Interviewer: The starting design is an antibody Fv against a cadmium efflux system accessory protein from a hydrothermal vent metagenome.

Target: MTVKTEKIEDVCETVFTDEKAVAYVRSRLSDEPKTHRIAEIFKALADPTRIRVIEALSIKELCVCDLSNLLGMTQSAISHQLRILRQNAILKYRKEGRIVYYSLDDEHVSGLLSSVSSHVSHRRRW

Starting design: VH: QVQLQQPGAEVVKPGASVRLSCKASGYGFAYHHMNWVKQRPGQGLEWIGNIHPRASYINHNEKFKSKATLTADTSSSTAYMQLSSLTSDDSAVYYCARQLGTMSPIGYWGQGTTLTVSS VL: DVQMTQSPASLSVSVGETVTITCRASENINNYLAWYQQKQGKSPQLLVYAASKLAAGVPSRFSGSGSGTQYSLKINSLQSEDFGSYYCQHYSSDTMTFGSGTKLEIK

Backbone model:
Amino acid sequence: MTVKTEKIEDVCETVFTDEKAVAYVRSRLSDEPKTHRIAEIFKALADPTRIRVIEALSIKELCVCDLSNLLGMTQSAISHQLRILRQNAILKYRKEGRIVYYSLDDEHVSGLLSSVSSHVSHRRRW
Amino acid sequence: QVQLQQPGAEVVKPGASVRLSCKASGYGFAYHHMNWVKQRPGQGLEWIGNIHPRASYINHNEKFKSKATLTADTSSSTAYMQLSSLTSDDSAVYYCARQLGTMSPIGYWGQGTTLTVSS
Amino acid sequence: DVQMTQSPASLSVSVGETVTITCRASENINNYLAWYQQKQGKSPQLLVYAASKLAAGVPSRFSGSGSGTQYSLKINSLQSEDFGSYYCQHYSSDTMTFGSGTKLEIK
């Protein structure tokens, strides 16, 4: 039995366009500002350290010192990560005296984390 | 669509224990705190505690710390509360309720289980 | 431990009137305050969170306000479907505390 996996070229070998389908789909796409905003959120999430921060904050509200200790990173490094997440409206914060506590901004980030974690855990069989 | 399914009623004898269930669907169960709330007939709402299902991170109202045990099974998307040493004071409606995130309110409620502790 | 004092305990009002329900916290709760409506025989439903933000689908006749230790829920032009019980709640990562509730009866 010889089954050889061939490389798939991501190009059309014959130019044939279903113009009605393309027009329909074009009219349903998000506009450029919205698409850009969505991409920036995914870029903010595309980092293992920031994912660990988000996971921790899904469990409990924490300050920079807590996260620094938890992740074994300097407070400066953690503050940098928190700024990236906060600028993308992924985190919210409150002040209690001189301490700033962080938590997730709303339910959606936890929902994304849950979906991706579930996907990673359920590898397809073949 | 978020749904929290609870049995409608449970009848138990004084001194026994009971395990109330809350089956979740329509969202990522593992990463959202599940809360339990007590309401005696004609009375207000009383928070019992919550659990983060994946981390098994549990917070209790001190009043219920020895009365209620919170667990979760992420494989079945089901939260549980066991109430021990039941008395007539435990007769109430018990809601499970999904928190929208840390430092966020409860956003979704089950329909409640009516627990009757009767001789 | 945050304690919530809610008033009044009950209120009888006519359709079309404006109602204000108040909630006082024993300490500053930094706008981590929600309001819930519970109709007879039903589960509670979120109306307001973060002291003043309306939950999705909640009519604009409902509004929340306040800061620090003093918070209010206002219902303008009361409708017949607004009768029931109302609860304030302080929420945090580790604890939640409900007010004692306000029963709103429409006459």
């Amino acid at each position: 039995m010889t089954v050889k996996t061939e490389k798939i070229e991501d190009v059309c070998e014959t130019v044939f366009t279903d113009e009605k389908a393309v027009a329909y789909v074009r009219s349903r796409l998000s506009d450029e500002p919205k698409t850009h905003r969505i991409a920036e959120i995914f870029k903010a999430l595309a980092d293992p350290t920031r994912i660990r921060v988000i996971e921790a904050l899904s469990i409990k509200e924490l300050c920079v010192c807590d996260l620094s200790n938890l992740l074994g990173m300097t407070q400066s490094a953690i503050s940098h990560q928190l700024r990236i997440l906060r600028q993308n409206a992924i985190l919210k914060y409150r002040k209690e005296g001189r301490i700033v506590y962080y938590s997730l901004d709303d339910e959606h980030v936890s929902g994304l984390l849950s979906s991706v974690s579930s996907h990673v855990s359920h590898r397809r069989r073949w | 669509q978020v749904q929290l399914q609870q049995p409608g009623a449970e009848v138990v004898k004084p001194g026994a224990s009971v395990r109330l269930s809350c089956k979740a669907s329509g969202y990522g169960f593992a990463y959202h705190h599940m809360n339990w709330v007590k309401q005696r007939p004609g009375q207000g709402l009383e928070w019992i505690g919550n659990i983060h299902p994946r981390a098994s991170y549990i917070n209790h109202n001190e009043k219920f710390k020895s009365k209620a045990t919170l667990t979760a099974d992420t494989s079945s998307s089901t939260a549980y509360m066991q109430l021990s040493s039941l008395t007539s004071d435990d007769s109430a409606v018990y809601y499970c309720a999904r928190q929208l995130g840390t430092m966020s309110p409860i956003g979704y409620w089950g329909q409640g289980t009516t627990l009757t502790v009767s001789s | 431990d945050v304690q919530m004092t809610q008033s009044p305990a009950s209120l009888s009002v006519s359709v079309g009137e404006t109602v204000t329900i108040t909630c006082r916290a024993s300490e500053n709760i930094n706008n981590y305050l929600a309001w819930y409506q519970q109709k007879q025989g039903k589960s509670p439903q979120l109306l307001v969170y973060a002291a003043s933000k309306l939950a999705a689908g909640v009519p604009s006749r409902f509004s929340g306000s306040g800061s620090g230790t003093q918070y209010s829920l206002k219902i303008n032009s009361l409708q017949s479907e607004d009768f029931g019980s109302y609860y304030c709640q302080h929420y945090s990562s580790d604890t939640m505390t409900f007010g004692s509730g306000t029963k709103l009866e429409i006459k």

How does it sit?

Designer: All structures and outcomes here are predictions, so experiments might disagree. Numbering each chain sequentially, heavy-chain Y31 and H32 lie along the target helix carrying S110 and S114, while heavy-chain R98 pairs with target E107. Heavy-chain H33, H52, Y57 and T102 surround target I59. Light-chain Y32 meets target R94, and light-chain D94 pairs with target K60.

Interviewer: Heavy-chain T102 hydrogen-bonds to target L57's backbone and touches S58 through K60. Light-chain Y32 touches target R94; light-chain S93 has no stable contact. How would binding shift with heavy-chain T102L plus light-chain Y32N and S93P?

Designer: It would likely weaken sharply. No reliable pose emerges, so contacts cannot tell us which change is responsible.

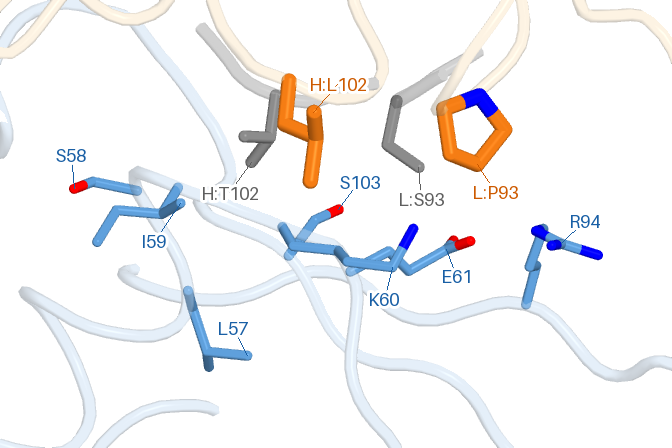
Heavy-chain T102L and light-chain S93P, with old side chains gray, new ones orange, and target residues including L57 through E61 blue. Here and below, any dashes link polar atoms that lie close in one sampled model; the description keeps to bonds found in a majority of the models.

Interviewer: Heavy-chain S104 hydrogen-bonds to target K92. Does heavy-chain S104W, with T102W beside target K60, make a stronger partner?

Designer: No, a much weaker one is predicted, again without a dependable pose. Two indole rings may overcrowd this loop.

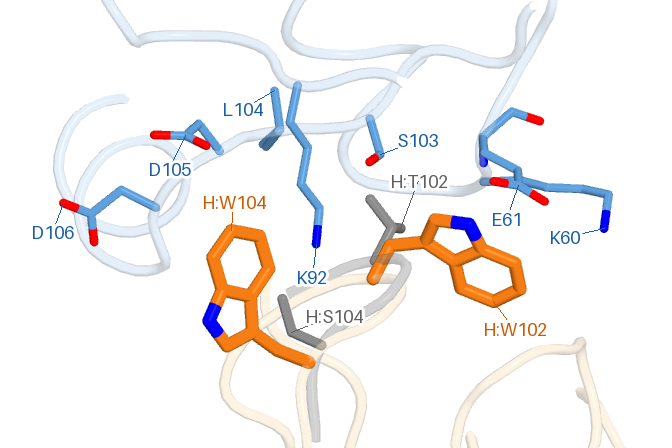
Heavy-chain T102W and S104W near target K60, E61 and K92.

Interviewer: Heavy-chain H32 touches target S110, heavy-chain M103 touches target E61 and S103, and heavy-chain S104 bonds to target K92. True or false: H32F, M103R and S104Q together strengthen binding.

Designer: True, predicted binding improves, making this the current lead. Heavy-chain F32 covers target E107, S110 and G111. Heavy-chain R103 forms a salt bridge with target E61, despite nearing positive R94, and heavy-chain Q104 meets target D106. Broader packing and charge pairing may both help, though neither is isolated.

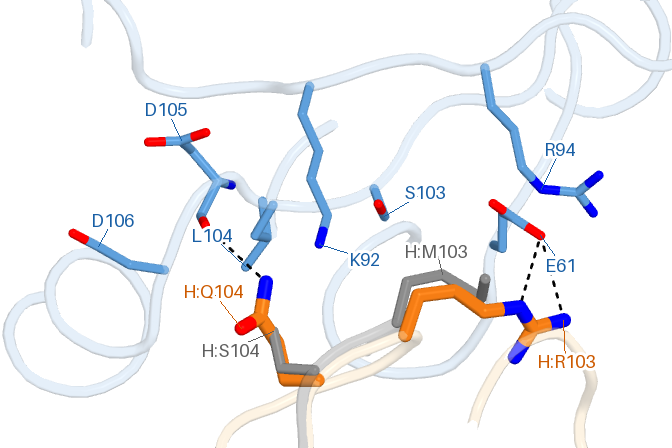
Heavy-chain M103R and S104Q near target E61, K92, R94 and D106.

Interviewer: Heavy-chain T102 now bonds to target S58's backbone and touches K60 and E61; light-chain S92 grazes target R94. How do heavy-chain T102S and light-chain S92T affect the thermodynamic favourability of binding?

Designer: It is predicted to fall. The new serine bonds to target E61's backbone, the new threonine has no lasting contact, and heavy-chain R103 loses its backbone bond to target K92. The loop may shift unfavourably, but either change could be responsible.

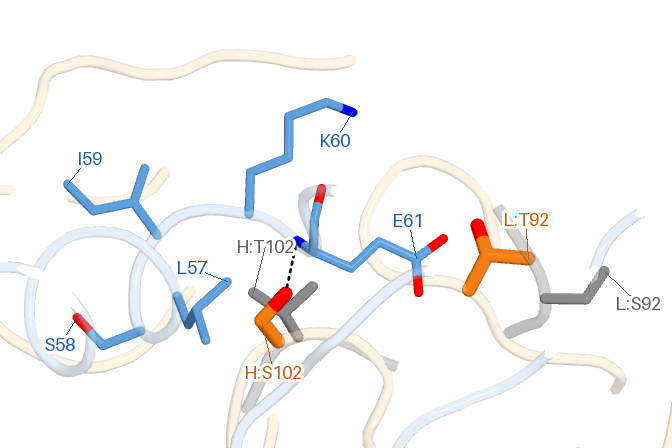
Heavy-chain T102S and light-chain S92T, with target L57 through E61.

Interviewer: Heavy-chain Y31 rests on target L113 and S114 and hydrogen-bonds to S117; light-chain M96 lacks regular target contact. How would binding shift with heavy-chain Y31W and light-chain M96L?

Designer: It would probably strengthen, and both join the current lead. Tryptophan keeps the packing without the hydrogen bond, while leucine gains no contact. The larger ring may cover the helix better, though the leucine could help indirectly.

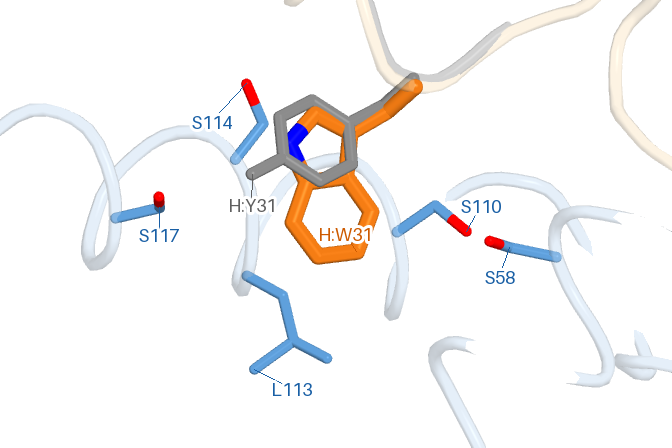
Heavy-chain Y31W near target L113, S114 and S117.

Interviewer: Heavy-chain S56 has no consistent target contact. Does S56A make a stronger partner?

Designer: No, a roughly equivalent one is predicted. Alanine makes no lasting contact either, which probably explains it. Serine stays.

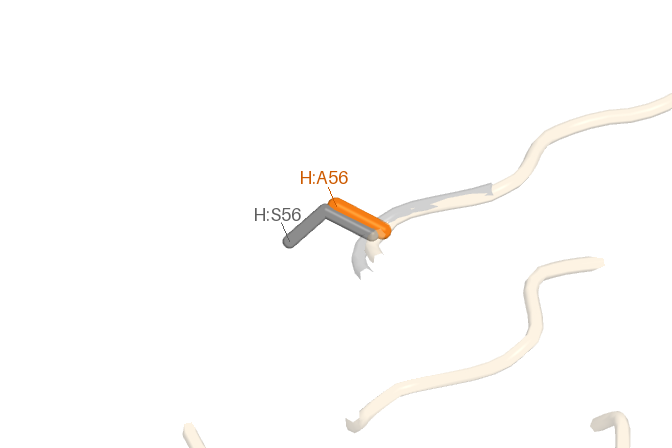
Heavy-chain S56A, with no target residue close enough to draw.

Interviewer: Heavy-chain R103 pairs with target E61 and touches S103. True or false: R103H strengthens binding.

Designer: False; modelled binding gets much weaker. Histidine hydrogen-bonds to target E61, but the salt bridge goes. A shorter, mostly neutral side chain seems a poor substitute beside that acid.

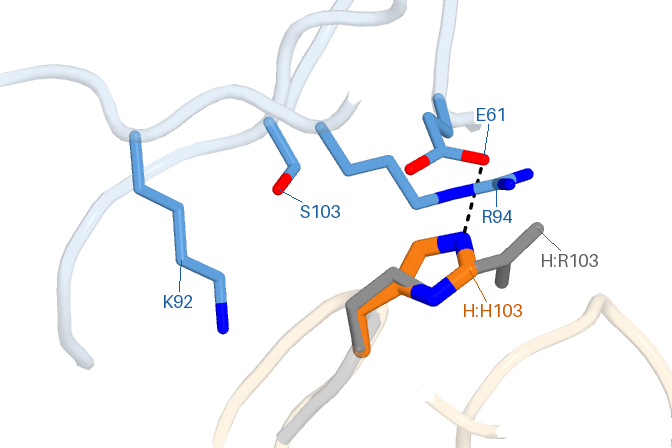
Heavy-chain R103H near target E61, K92, R94 and S103.

Interviewer: Heavy-chain Y57 touches target I59 and bonds to K60, heavy-chain Q104 bonds to target D105's backbone, and light-chain N30 grazes target R94. What happens to favourability with heavy-chain Y57D and Q104Y plus light-chain N30Y?

Designer: It goes down in the prediction. The aspartate pairs with target K60, heavy-chain Y104 lies against target K92, D105 and D106, and light-chain Y30 meets target R94. However, heavy-chain H33 loses its hold on target I59, which may outweigh those gains.

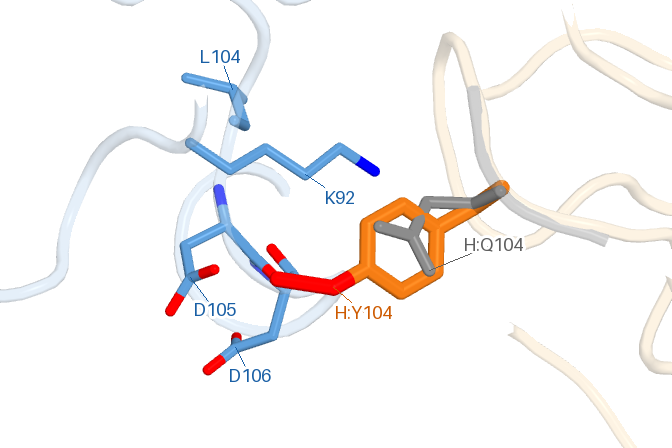
Heavy-chain Q104Y near target K92, D105 and D106.

Interviewer: Heavy-chain T102 still bonds to target S58's backbone and touches K60 and E61. How would binding shift with T102A?

Designer: It would probably strengthen, so alanine enters the current lead. It touches only target K60, while heavy-chain Q104 trades its backbone bond with target D105 for ones with L104 and D106. A small nonpolar residue may let the loop settle better.

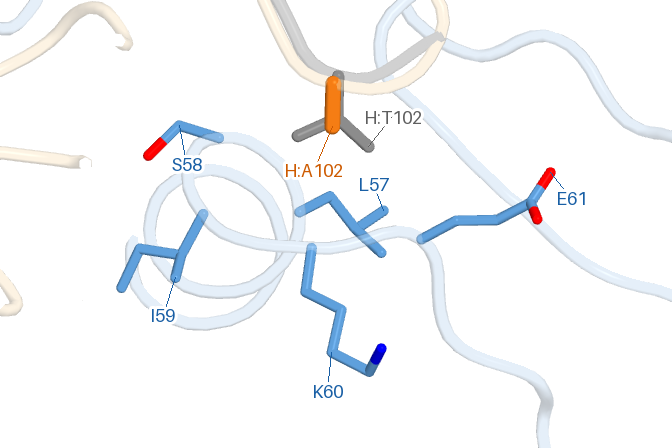
Heavy-chain T102A near target L57 through E61.

Interviewer: With heavy-chain A102 resting against target K60, does A102F make a stronger partner?

Designer: No, a far weaker one is expected. The ring reaches target K60 and E61, but light-chain Y32 loses target K92 and R94. Bulk here probably displaces neighbours, consistent with the leucine and tryptophan trials.

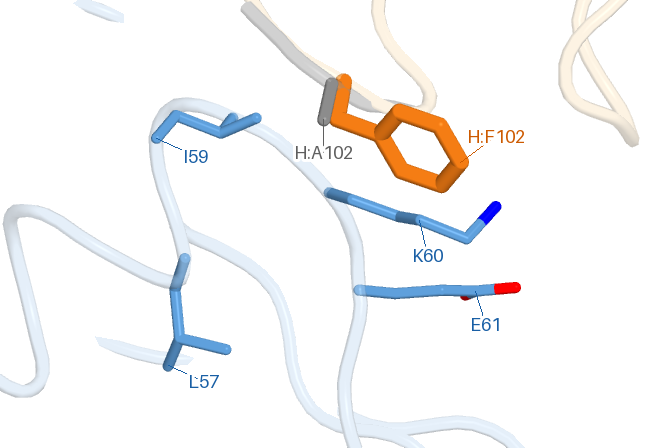
Heavy-chain A102F near target K60 and E61.

Interviewer: Heavy-chain R54 pairs with target E55 and hydrogen-bonds to S58. Heavy-chain G28 skims target S114, and light-chain S92 skims target R94. True or false: heavy-chain G28R and R54Q with light-chain S92N strengthen binding.

Designer: False; computed binding weakens greatly. Heavy-chain R28 touches target S114 and bonds to S118, and the asparagine remains marginal, but the glutamine hardly reaches target E55. The lost salt bridge is a plausible cause, though not isolated here.

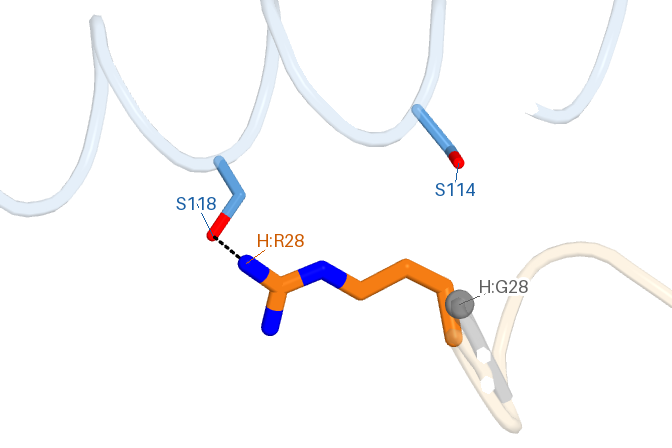
Heavy-chain G28R near target S114 and S118.

Interviewer: Heavy-chain L100 leans on target E107. How does L100F affect favourability?

Designer: It is essentially unaffected in the model. Phenylalanine makes the same contact, suggesting the extra size adds little. Leucine stays.

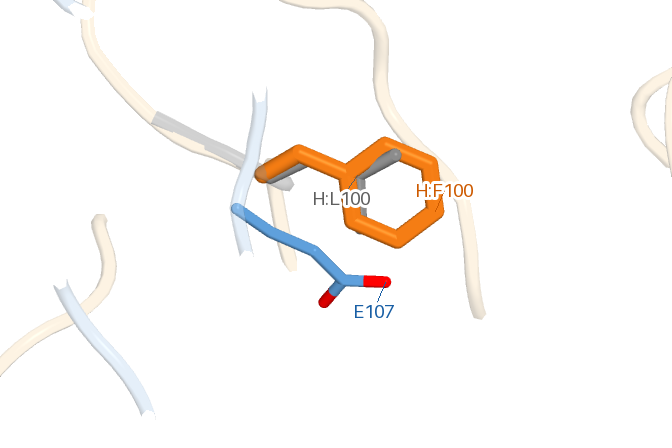
Heavy-chain L100F beside target E107.

Interviewer: Heavy-chain G28 skims target S114, heavy-chain R98 pairs with target E107, and light-chain Y32 touches target K92 and R94. How would binding shift with heavy-chain G28I and R98T plus light-chain Y32N?

Designer: It would likely weaken severely. Isoleucine meets target S114 and asparagine bonds to target K92, but the salt bridge and tyrosine packing disappear. Heavy-chain F32 also loses target E107 and G111. Any of these losses could contribute.

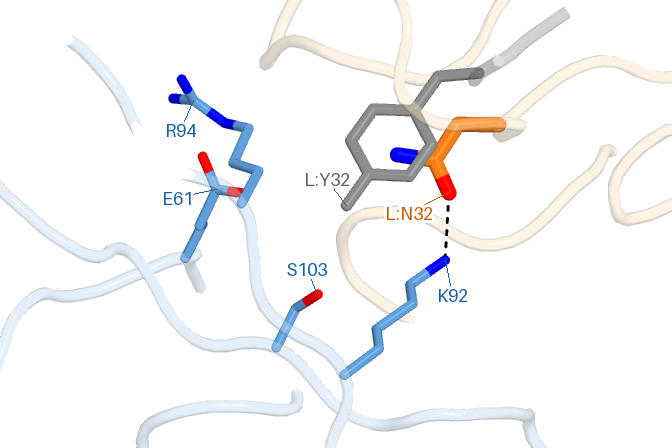
Light-chain Y32N near target K92 and R94.

Interviewer: Heavy-chain R54 holds target E55 and S58. Does R54F alone make a stronger partner?

Designer: No, a much weaker one is predicted. Phenylalanine finds no stable contact. Alongside the glutamine trial, this suggests the site needs arginine's charge and hydrogen bonding.

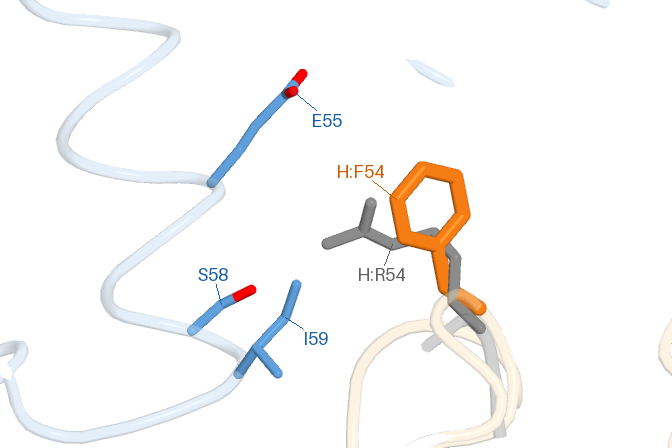
Heavy-chain R54F near target E55, S58 and I59.

Interviewer: Heavy-chain F32 covers target E107, S110 and G111. True or false: F32L strengthens binding.

Designer: False; predicted binding drops steeply. Leucine only brushes target S110, and heavy-chain Q104 loses its bonds to the backbones of target D106 and E107. A flat ring probably fits better where glycine leaves the helix surface open.

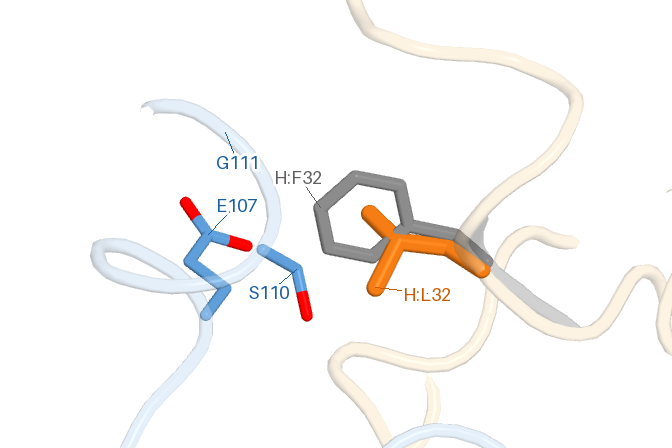
Heavy-chain F32L near target E107, S110 and G111.

Interviewer: Heavy-chain W31 rests on target E55, L113 and S114. How does W31K affect favourability?

Designer: Computed favourability goes far down. Lysine retains only target S114, and neighbouring heavy-chain F32 loses packing too. A thin, charged side chain apparently cannot replace the broad ring.

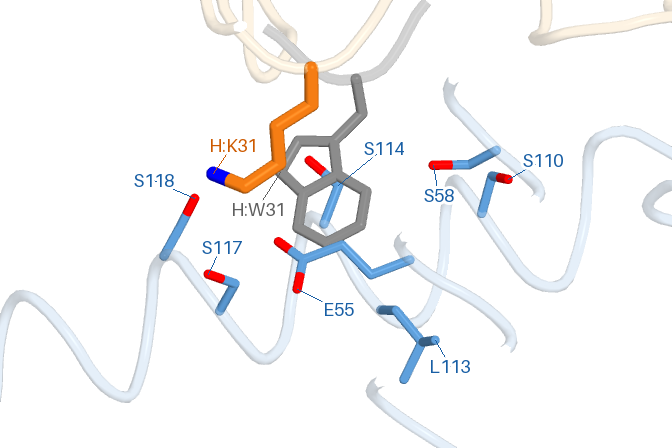
Heavy-chain W31K near target E55, L113 and S114.

Interviewer: Heavy-chain L100 still touches target E107. How would binding shift with L100E?

Designer: It would likely weaken. Glutamate puts negative charge beside target E107, whose salt bridge with heavy-chain R98 disappears. Repulsion is the likely reason, since neutral phenylalanine is tolerated.

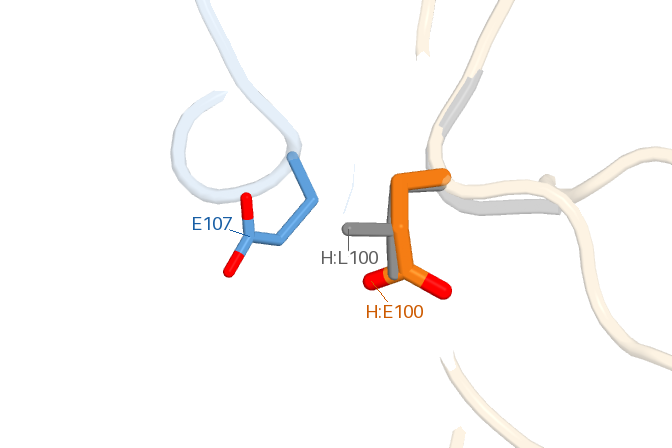
Heavy-chain L100E beside target E107.

Interviewer: Which design is best overall?

Designer: The one carrying heavy-chain Y31W, H32F, T102A, M103R and S104Q with light-chain M96L. It is predicted to bind far better than the start, with moderate confidence in its interface.

Final design: VH: QVQLQQPGAEVVKPGASVRLSCKASGYGFAWFHMNWVKQRPGQGLEWIGNIHPRASYINHNEKFKSKATLTADTSSSTAYMQLSSLTSDDSAVYYCARQLGARQPIGYWGQGTTLTVSS VL: DVQMTQSPASLSVSVGETVTITCRASENINNYLAWYQQKQGKSPQLLVYAASKLAAGVPSRFSGSGSGTQYSLKINSLQSEDFGSYYCQHYSSDTLTFGSGTKLEIK

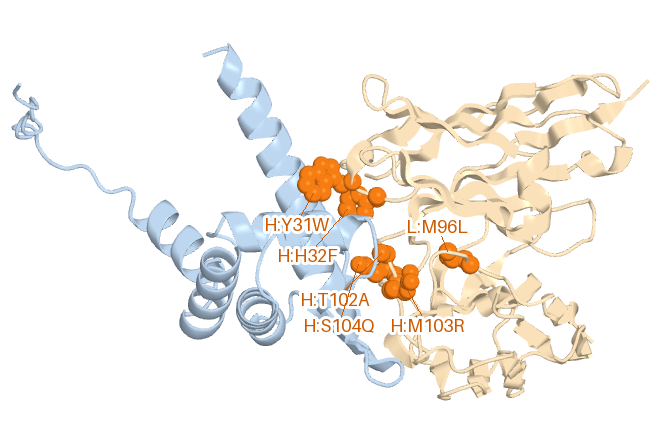
The final complex, with the target pale blue, the binder pale orange, and side chains differing from the start as orange spheres.

Interviewer: What does this target want from a binder?

Designer: The predictions favour aromatic rings at heavy-chain 31 and 32 against the target helix, and arginines at heavy-chain 54, 98 and 103 facing target E55, E107 and E61 respectively, though 98 is never changed alone. They favour alanine at heavy-chain 102, with heavy-chain Q104 bonding to the target backbone. Heavy-chain H33 and Y57 hold target I59, light-chain D94 pairs with target K60, and light-chain Y32 covers target K92 and R94. They argue against bulk at heavy-chain 102, negative charge at heavy-chain 100, and giving up those rings or salt bridges for contacts elsewhere.